Substitutions in a minibinder against a response regulator receiver domain

The target is a response regulator receiver domain from Gulbenkiania.

Target sequence: MSGWSGDGNTGMREEHTLRGASILVVDDDLDILELHKSVLEMEGYAVHTAASGSRALQVLDDIETPDLILLDFRMYDMTGVDFLARLEAEHPQLLDQTPVVFLTGMDSVPPSRAAGFIRKLTDLDRFIELVHEYASRRH

Starting binder sequence: MKVEIEMKKKYTSKKDDGEREIKNIYEVEVFITDGDNEYQVFLAIMNDGKIIMLSNIEDEEELEFVKEIVEENKDEAFEVVEEYEEEQ

Predicted structure:
Amino acid sequence: MSGWSGDGNTGMREEHTLRGASILVVDDDLDILELHKSVLEMEGYAVHTAASGSRALQVLDDIETPDLILLDFRMYDMTGVDFLARLEAEHPQLLDQTPVVFLTGMDSVPPSRAAGFIRKLTDLDRFIELVHEYASRRH
Amino acid sequence: MKVEIEMKKKYTSKKDDGEREIKNIYEVEVFITDGDNEYQVFLAIMNDGKIIMLSNIEDEEELEFVKEIVEENKDEAFEVVEEYEEEQ
């Protein structure tokens, strides 16, 4: 049986509903983690969370490959660049399949294999829209 | 010091009625002017009254200052949400 199905809402989210899509959200701010989990679950995503980069890598060992990883750029245990290096070493083909998108307070991030970034001061409508766009690009 | 608080948008979960609580998230925008300094943050206000602040503030002392201002004005943020609901 395929994953997520049949919540009874045949009307779909109007632009690009991604039923069954899964997201791993990584942020060491527990309040932000709770907010993003809540908002994305309201949108129909299956959401996994991790409160650190190291924990996120452990979670990736235990779940099916997510369709998107949202990653706080500056975490207490590692940066987003550090996370990507660890991800390539521990899950060699994951970045070929799953976009990684940074969450940052800045206007830019250093060049990397990440698919892009979302600024932290982004209203929830725009946040949801960007997540839909990145999640729909998975391969 | 001037603090302006505006209702921005309500987000509502679409879940099975009667089996799960309907969850709302109210997004509120806060502008703070303190002399020459200006700050902008969003607040996400949950049904249980929890407030989560969204900001780009990197400096720890400024962040704590803004958090205190938000806490001092949270009753007004709740009033903005209540007025929004009364108009619906």

All structures and binding effects described here are computed, and none has been measured.

1. With Y11→H + K14→T + K50→E, predicted affinity decreases sharply from that of the starting binder. On binder strand 1, Y11 packs against target L124, D125 and I128 and hydrogen-bonds to D125; the smaller histidine loses I128 and the hydrogen bonding. On strand 4, glutamate replaces the salt bridges from K50 to target D31 and E34 with a like charge beside D31. Either loss could be costly, while loop position 14 makes no steady contact.

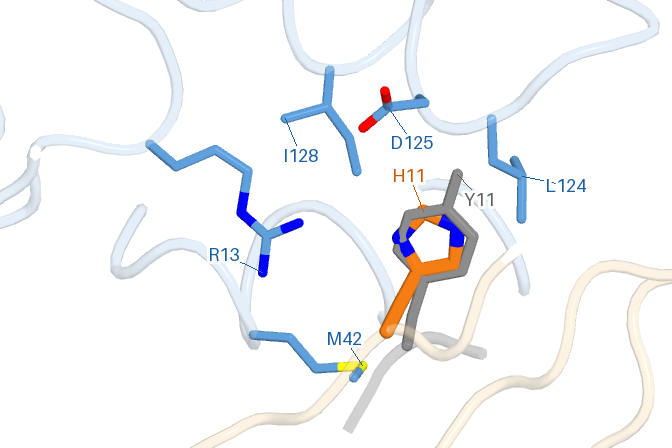
Y11→H beside target L124, D125 and I128, with the old side chain gray, the new one orange and target residues blue. These views use one predicted model apiece and draw its polar contacts as dashes; the discussion ignores those that don't recur across predictions.

2. The design E6→K + F31→I + K67→R is predicted to bind more weakly than the starting binder. These positions, on strand 1, strand 2 and the helix, have no steady target contact before or after. Some packing is lost elsewhere, including that of binder F42 on target L121, but the contacts do not explain why.

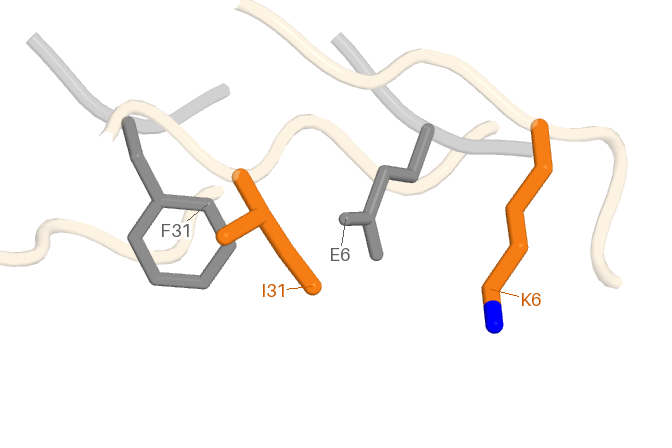
E6→K and F31→I, with no target residue close enough to be drawn.

3. Predicted affinity increases with V28→L + M46→F + N56→D, which becomes the best design so far. In a binder loop, D56 keeps the asparagine's contacts with target G105 and L121, adding a salt bridge to R119 and a hydrogen bond to the K120 backbone. On strand 3, F46 packs against target L35 and S38, where methionine only grazed S38. Both the complementary charge and the broad ring plausibly help; L28, on strand 2, makes no steady contact.

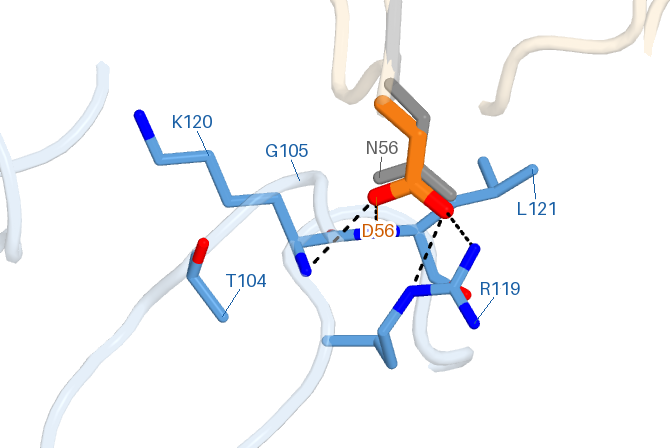
N56→D with target G105, R119, K120 and L121.

4. E27→Q + A44→Q + I52→V leaves predicted affinity about level with design 3 and is not kept. On strand 2, Q27 removes a like charge near target D123 but stops packing on L124. Q44, on strand 3, touches target L35 as alanine did, and V52, on strand 4, adds target I32. Binder Y11 loses a hydrogen bond to target D125, so gains and losses may cancel.

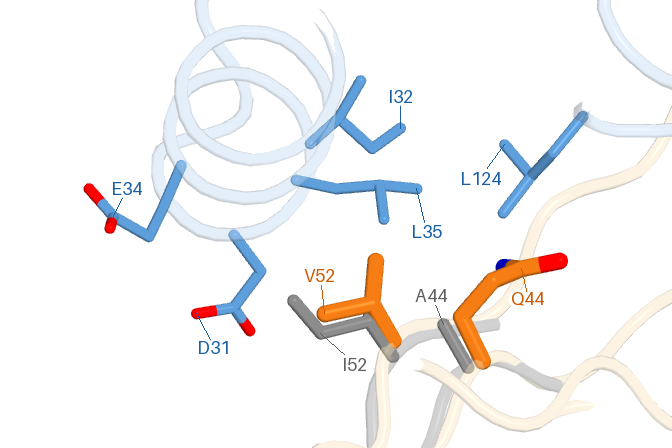
I52→V and A44→Q near target D31, I32 and L35.

5. The combination I25→V + F42→M + E58→D is predicted to bind much worse than design 3. On strand 2, the shorter V25 keeps target M42 but loses L35. On strand 3, methionine only brushes target L121, whereas the ring of F42 covered L121, T122 and D123. Loop residue D58, presumably too short, loses the glutamate's contacts with target G105 and M106. The binder shifts, and its salt bridge from D56 to target R119 breaks.

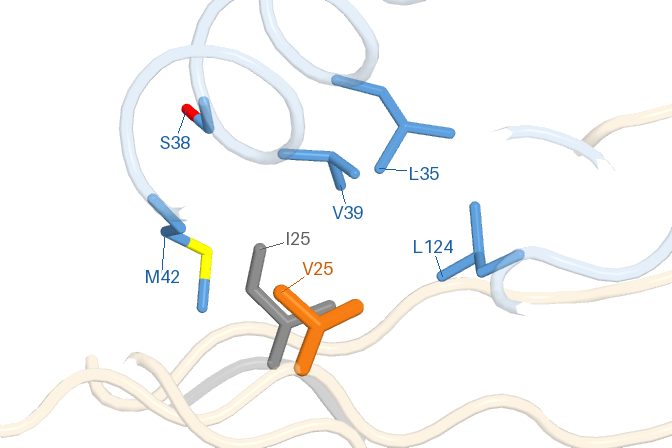
I25→V near target L35, V39 and M42.

6. For K8→E + I52→Q + D56→W, predicted affinity falls far below that of design 3. No reliable binding arrangement emerges, so explanations rest on the earlier structure. Tryptophan removes the charge that paired with target R119 and may crowd that loop. Glutamine puts a polar group beside target L35, and E8, on strand 1, could repel target D123.

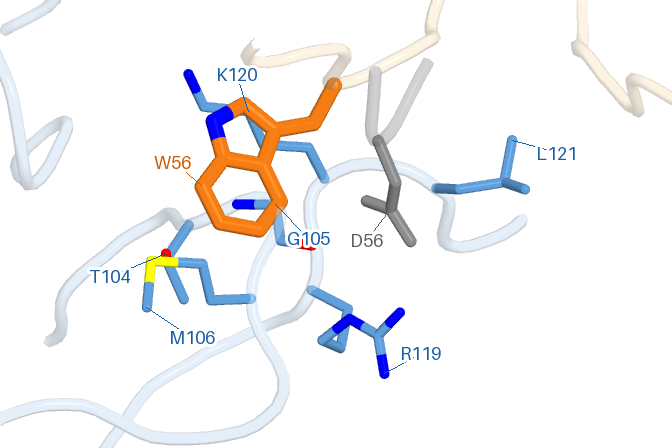
D56→W laid onto the earlier design's pose, near target G105, R119, K120 and L121.

7. With N24→L + E29→D + I52→V, the binder is predicted to bind more tightly than design 3 and becomes the best design so far. V52 again adds target I32 to its packing on D31 and L35, while positions 24 and 29, on strand 2, make no steady contact. Binder K23, F46 and K50 gain packing on target M42, E34 and D31, respectively. Valine may let the sheet settle against this helix, although it brought no net gain with different partners in design 4.

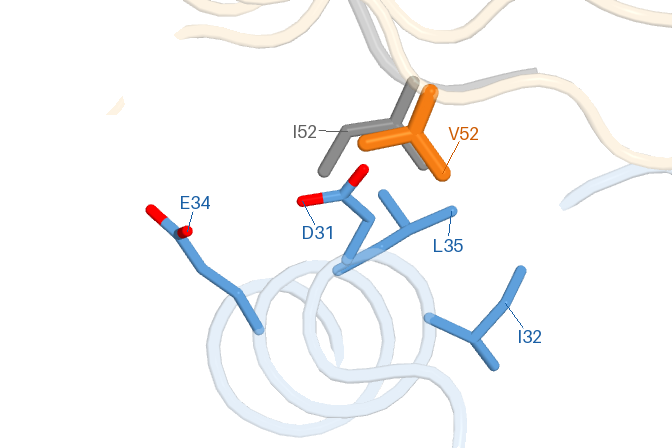
I52→V beside target D31, I32, E34 and L35.

8. K14→R + V41→F + F42→N is predicted to bind worse than design 7. N42 packs on target T122 and hydrogen-bonds to its backbone, but gives up L121 and D123, suggesting that a small polar group cannot replace the ring's broad contact. Its strand neighbor F41 scarcely reaches the target, and loop residue R14 lies near the like charge of target R19.

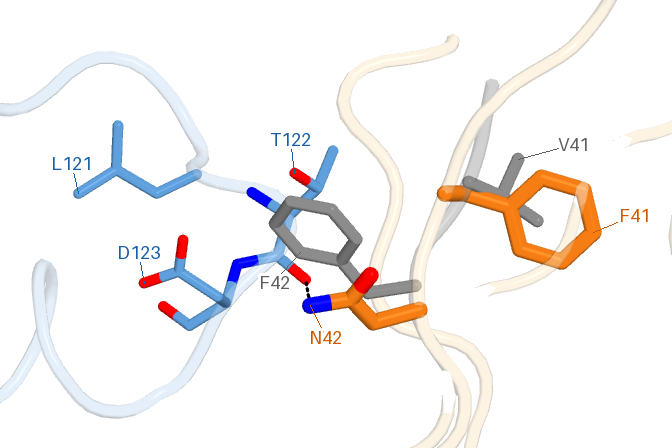
F42→N and V41→F near target L121, T122 and D123.

9. Predicted affinity is essentially unchanged from design 7 with D17→L + L54→M + E62→D, and the set is not kept. On strand 4, the longer methionine retains target L35 and also reaches L124, without evident net benefit. Loop position 17 and helix position 62 form no steady contacts.

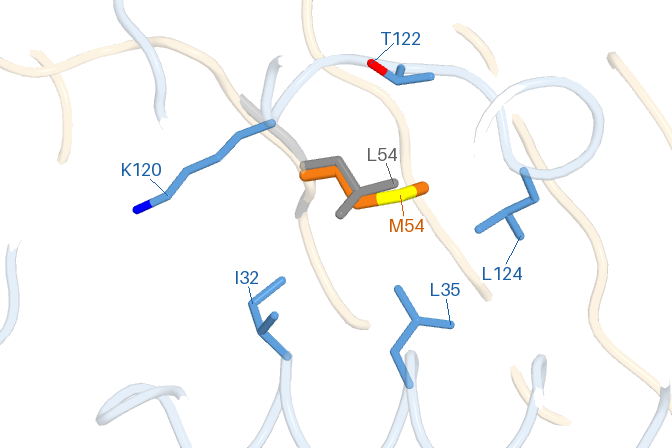
L54→M with target I32, L35 and L124.

10. The design D17→L + I22→P + E79→K is predicted to bind about as well as design 7, which remains the best design so far. Neither the loop positions, 17 and 22, nor helix position 79 steadily touches the target before or after, consistent with the lack of effect.

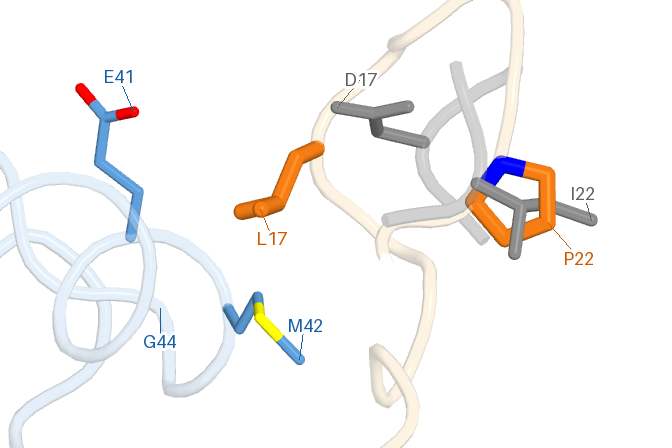
D17→L and I22→P, shown with target E41, M42 and G44.

11. K15→V + D17→L + L54→M is predicted to bind better than design 7 and becomes the best design so far. M54 again touches target L35 and L124, but now the binder loop also engages: V15 packs on target G44, and L17 on E41 and M42. Binder S13 and K14 gain hydrogen bonds to the target M42 backbone. Because design 9 contained the other substitutions without a gain, K15→V probably helps the loop settle, though it is never tested alone.

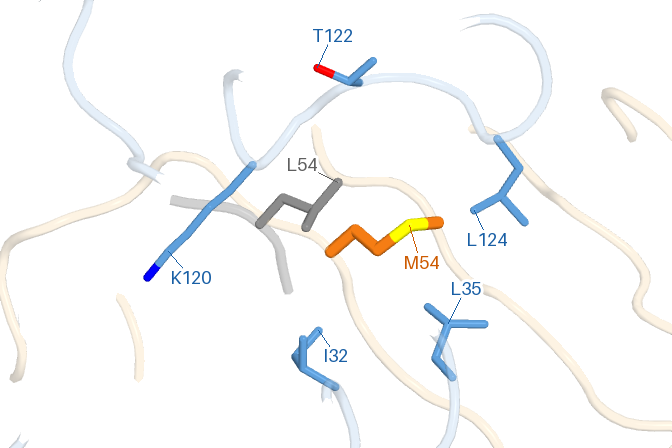
L54→M among target I32, L35, T122 and L124.

12. With K23→R + F42→W + V52→P, predicted affinity decreases steeply relative to design 11. The bulkier W42 retains only target L121, losing T122 and D123. P52 keeps target D31 but leaves the hydrophobic I32 and L35, and proline, lacking a backbone NH, may distort strand 4. Loop residue R23 remains peripheral. The binder shifts, and Y11 loses packing and a backbone hydrogen bond with target D125.

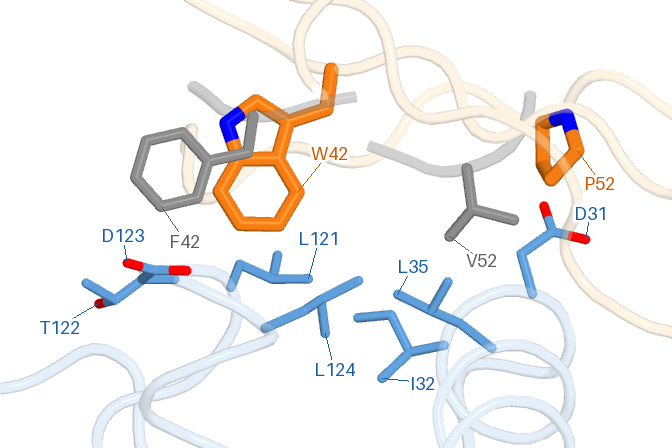
F42→W and V52→P with target D31, I32, L35 and L121 to L124.

13. The loop substitutions S13→D + K14→L + R20→F are predicted to give weaker binding than design 11. D13 still touches target M42 but lacks the serine's hydrogen bond. L14 loses the lysine's salt bridge to target E43 and its backbone pairing with M42, while F20 loses target E41. Binder V15 and L17 also detach, suggesting that polar contacts hold the loop against this acidic helix end.

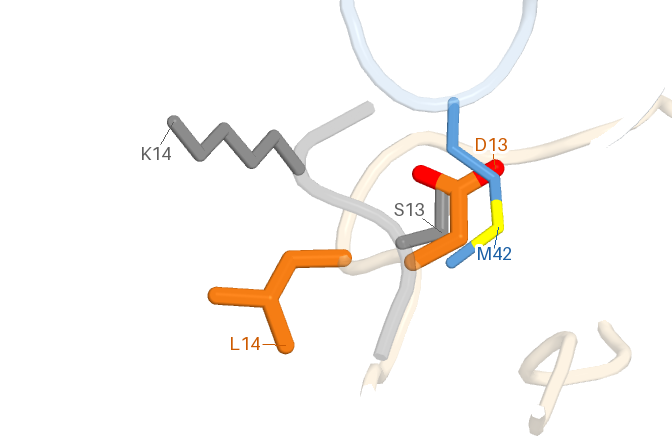
K14→L and S13→D near target M42, with the old binder laid onto the new pose.

14. Predicted affinity decreases from design 11 with K50→Q + S55→I + D56→L. Neutral Q50 forfeits the salt bridges to target D31 and E34. L56 packs on target G105, K120 and L121 but can neither pair with R119 nor hydrogen-bond through its side chain. Its loop neighbor I55 makes no steady contact. Hydrophobic packing apparently does not compensate for the lost charge pairs.

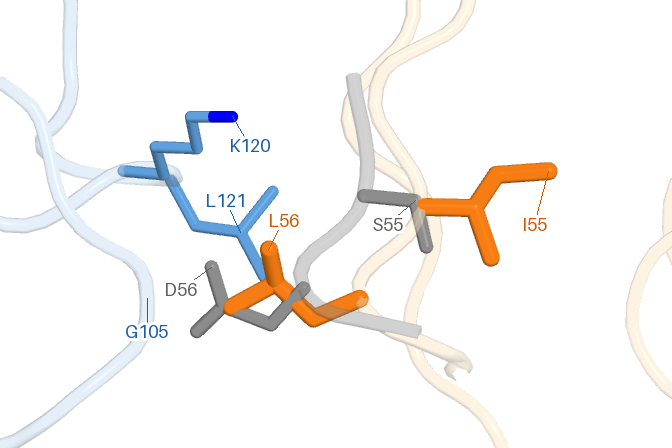
D56→L and S55→I near target G105, K120 and L121, with the old binder laid onto the new pose.

15. K14→I + I25→T + S55→E is predicted to bind far more weakly than design 11. I14 preserves backbone pairing with target M42 and packing on E43, but not the salt bridge. The smaller, more polar T25 loses target M42, while E55, like serine, only skims K120 and L121. The binder shifts, perhaps because its hold on the target helix loosens.

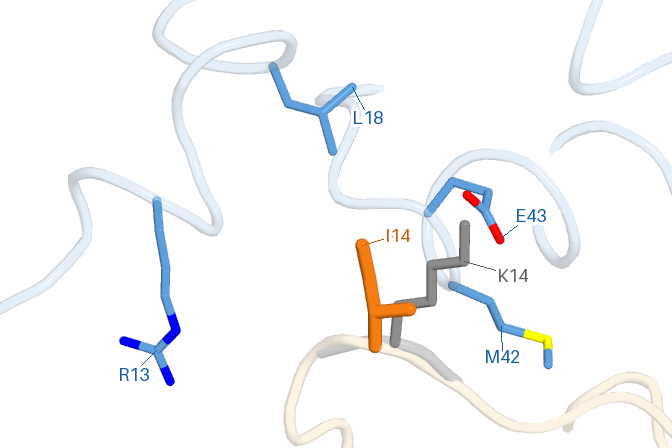
K14→I beside target M42 and E43.

16. For the loop substitutions K14→D + D16→T + S55→G, predicted affinity decreases greatly relative to design 11. D14 loses all the lysine's contacts, plausibly through repulsion from target E43, and binder S13, V15 and I22 also lose interactions. T16 has no steady contact and G55 remains marginal, though glycine could make its loop more flexible.

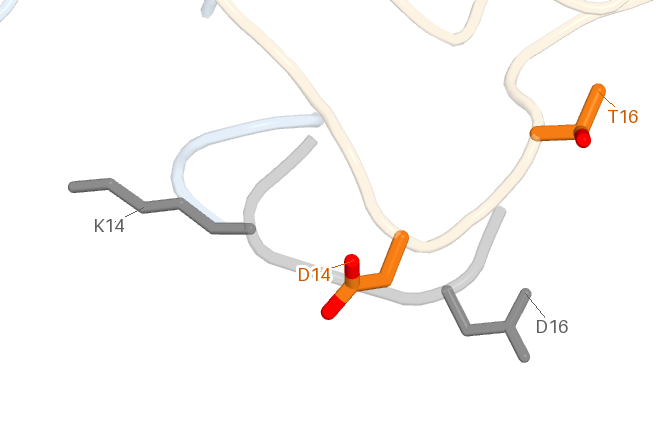
K14→D and D16→T, with the old binder laid onto the new pose and no target residue close enough to be drawn.

Design 11 is the best overall, combining the substitutions of designs 3, 7 and 11. Its interface is modelled with confidence, and it is predicted to bind much more tightly than the starting binder.

Final binder sequence: MKVEIEMKKKYTSKVDLGEREIKLIYELDVFITDGDNEYQVFLAIFNDGKIVMMSDIEDEEELEFVKEIVEENKDEAFEVVEEYEEEQ

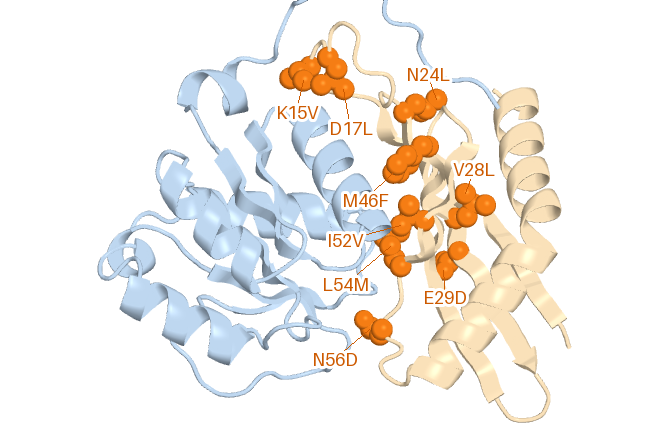
The final complex, with the target pale blue, the binder pale orange and side chains that differ from the start as orange spheres.

The predictions favor a binder sheet that covers the target's hydrophobic surface, though grouped substitutions leave individual preferences as inferences. Nonpolar side chains at binder I25, F46, V52 and M54 cover target I32, L35, M42 and L124. Binder Y11 supplies a ring and hydrogen bonding at target L124, D125 and I128, while F42 spans target L121 to D123.

Around this core, the predictions favor complementary charges: binder K50 against target D31 and E34, K14 against E43, K9 against D125, and D56 against R119. Binder E58 reaches target G105 and M106, while S13, V15 and L17 seat the loop along target E41 to G44.

Changes to avoid are those that accompany weaker predicted binding: removing or reversing the charges at binder positions 14, 50 and 56, shrinking Y11, I25 or E58, replacing F42 with methionine, asparagine or tryptophan, and placing glutamine or proline at position 52.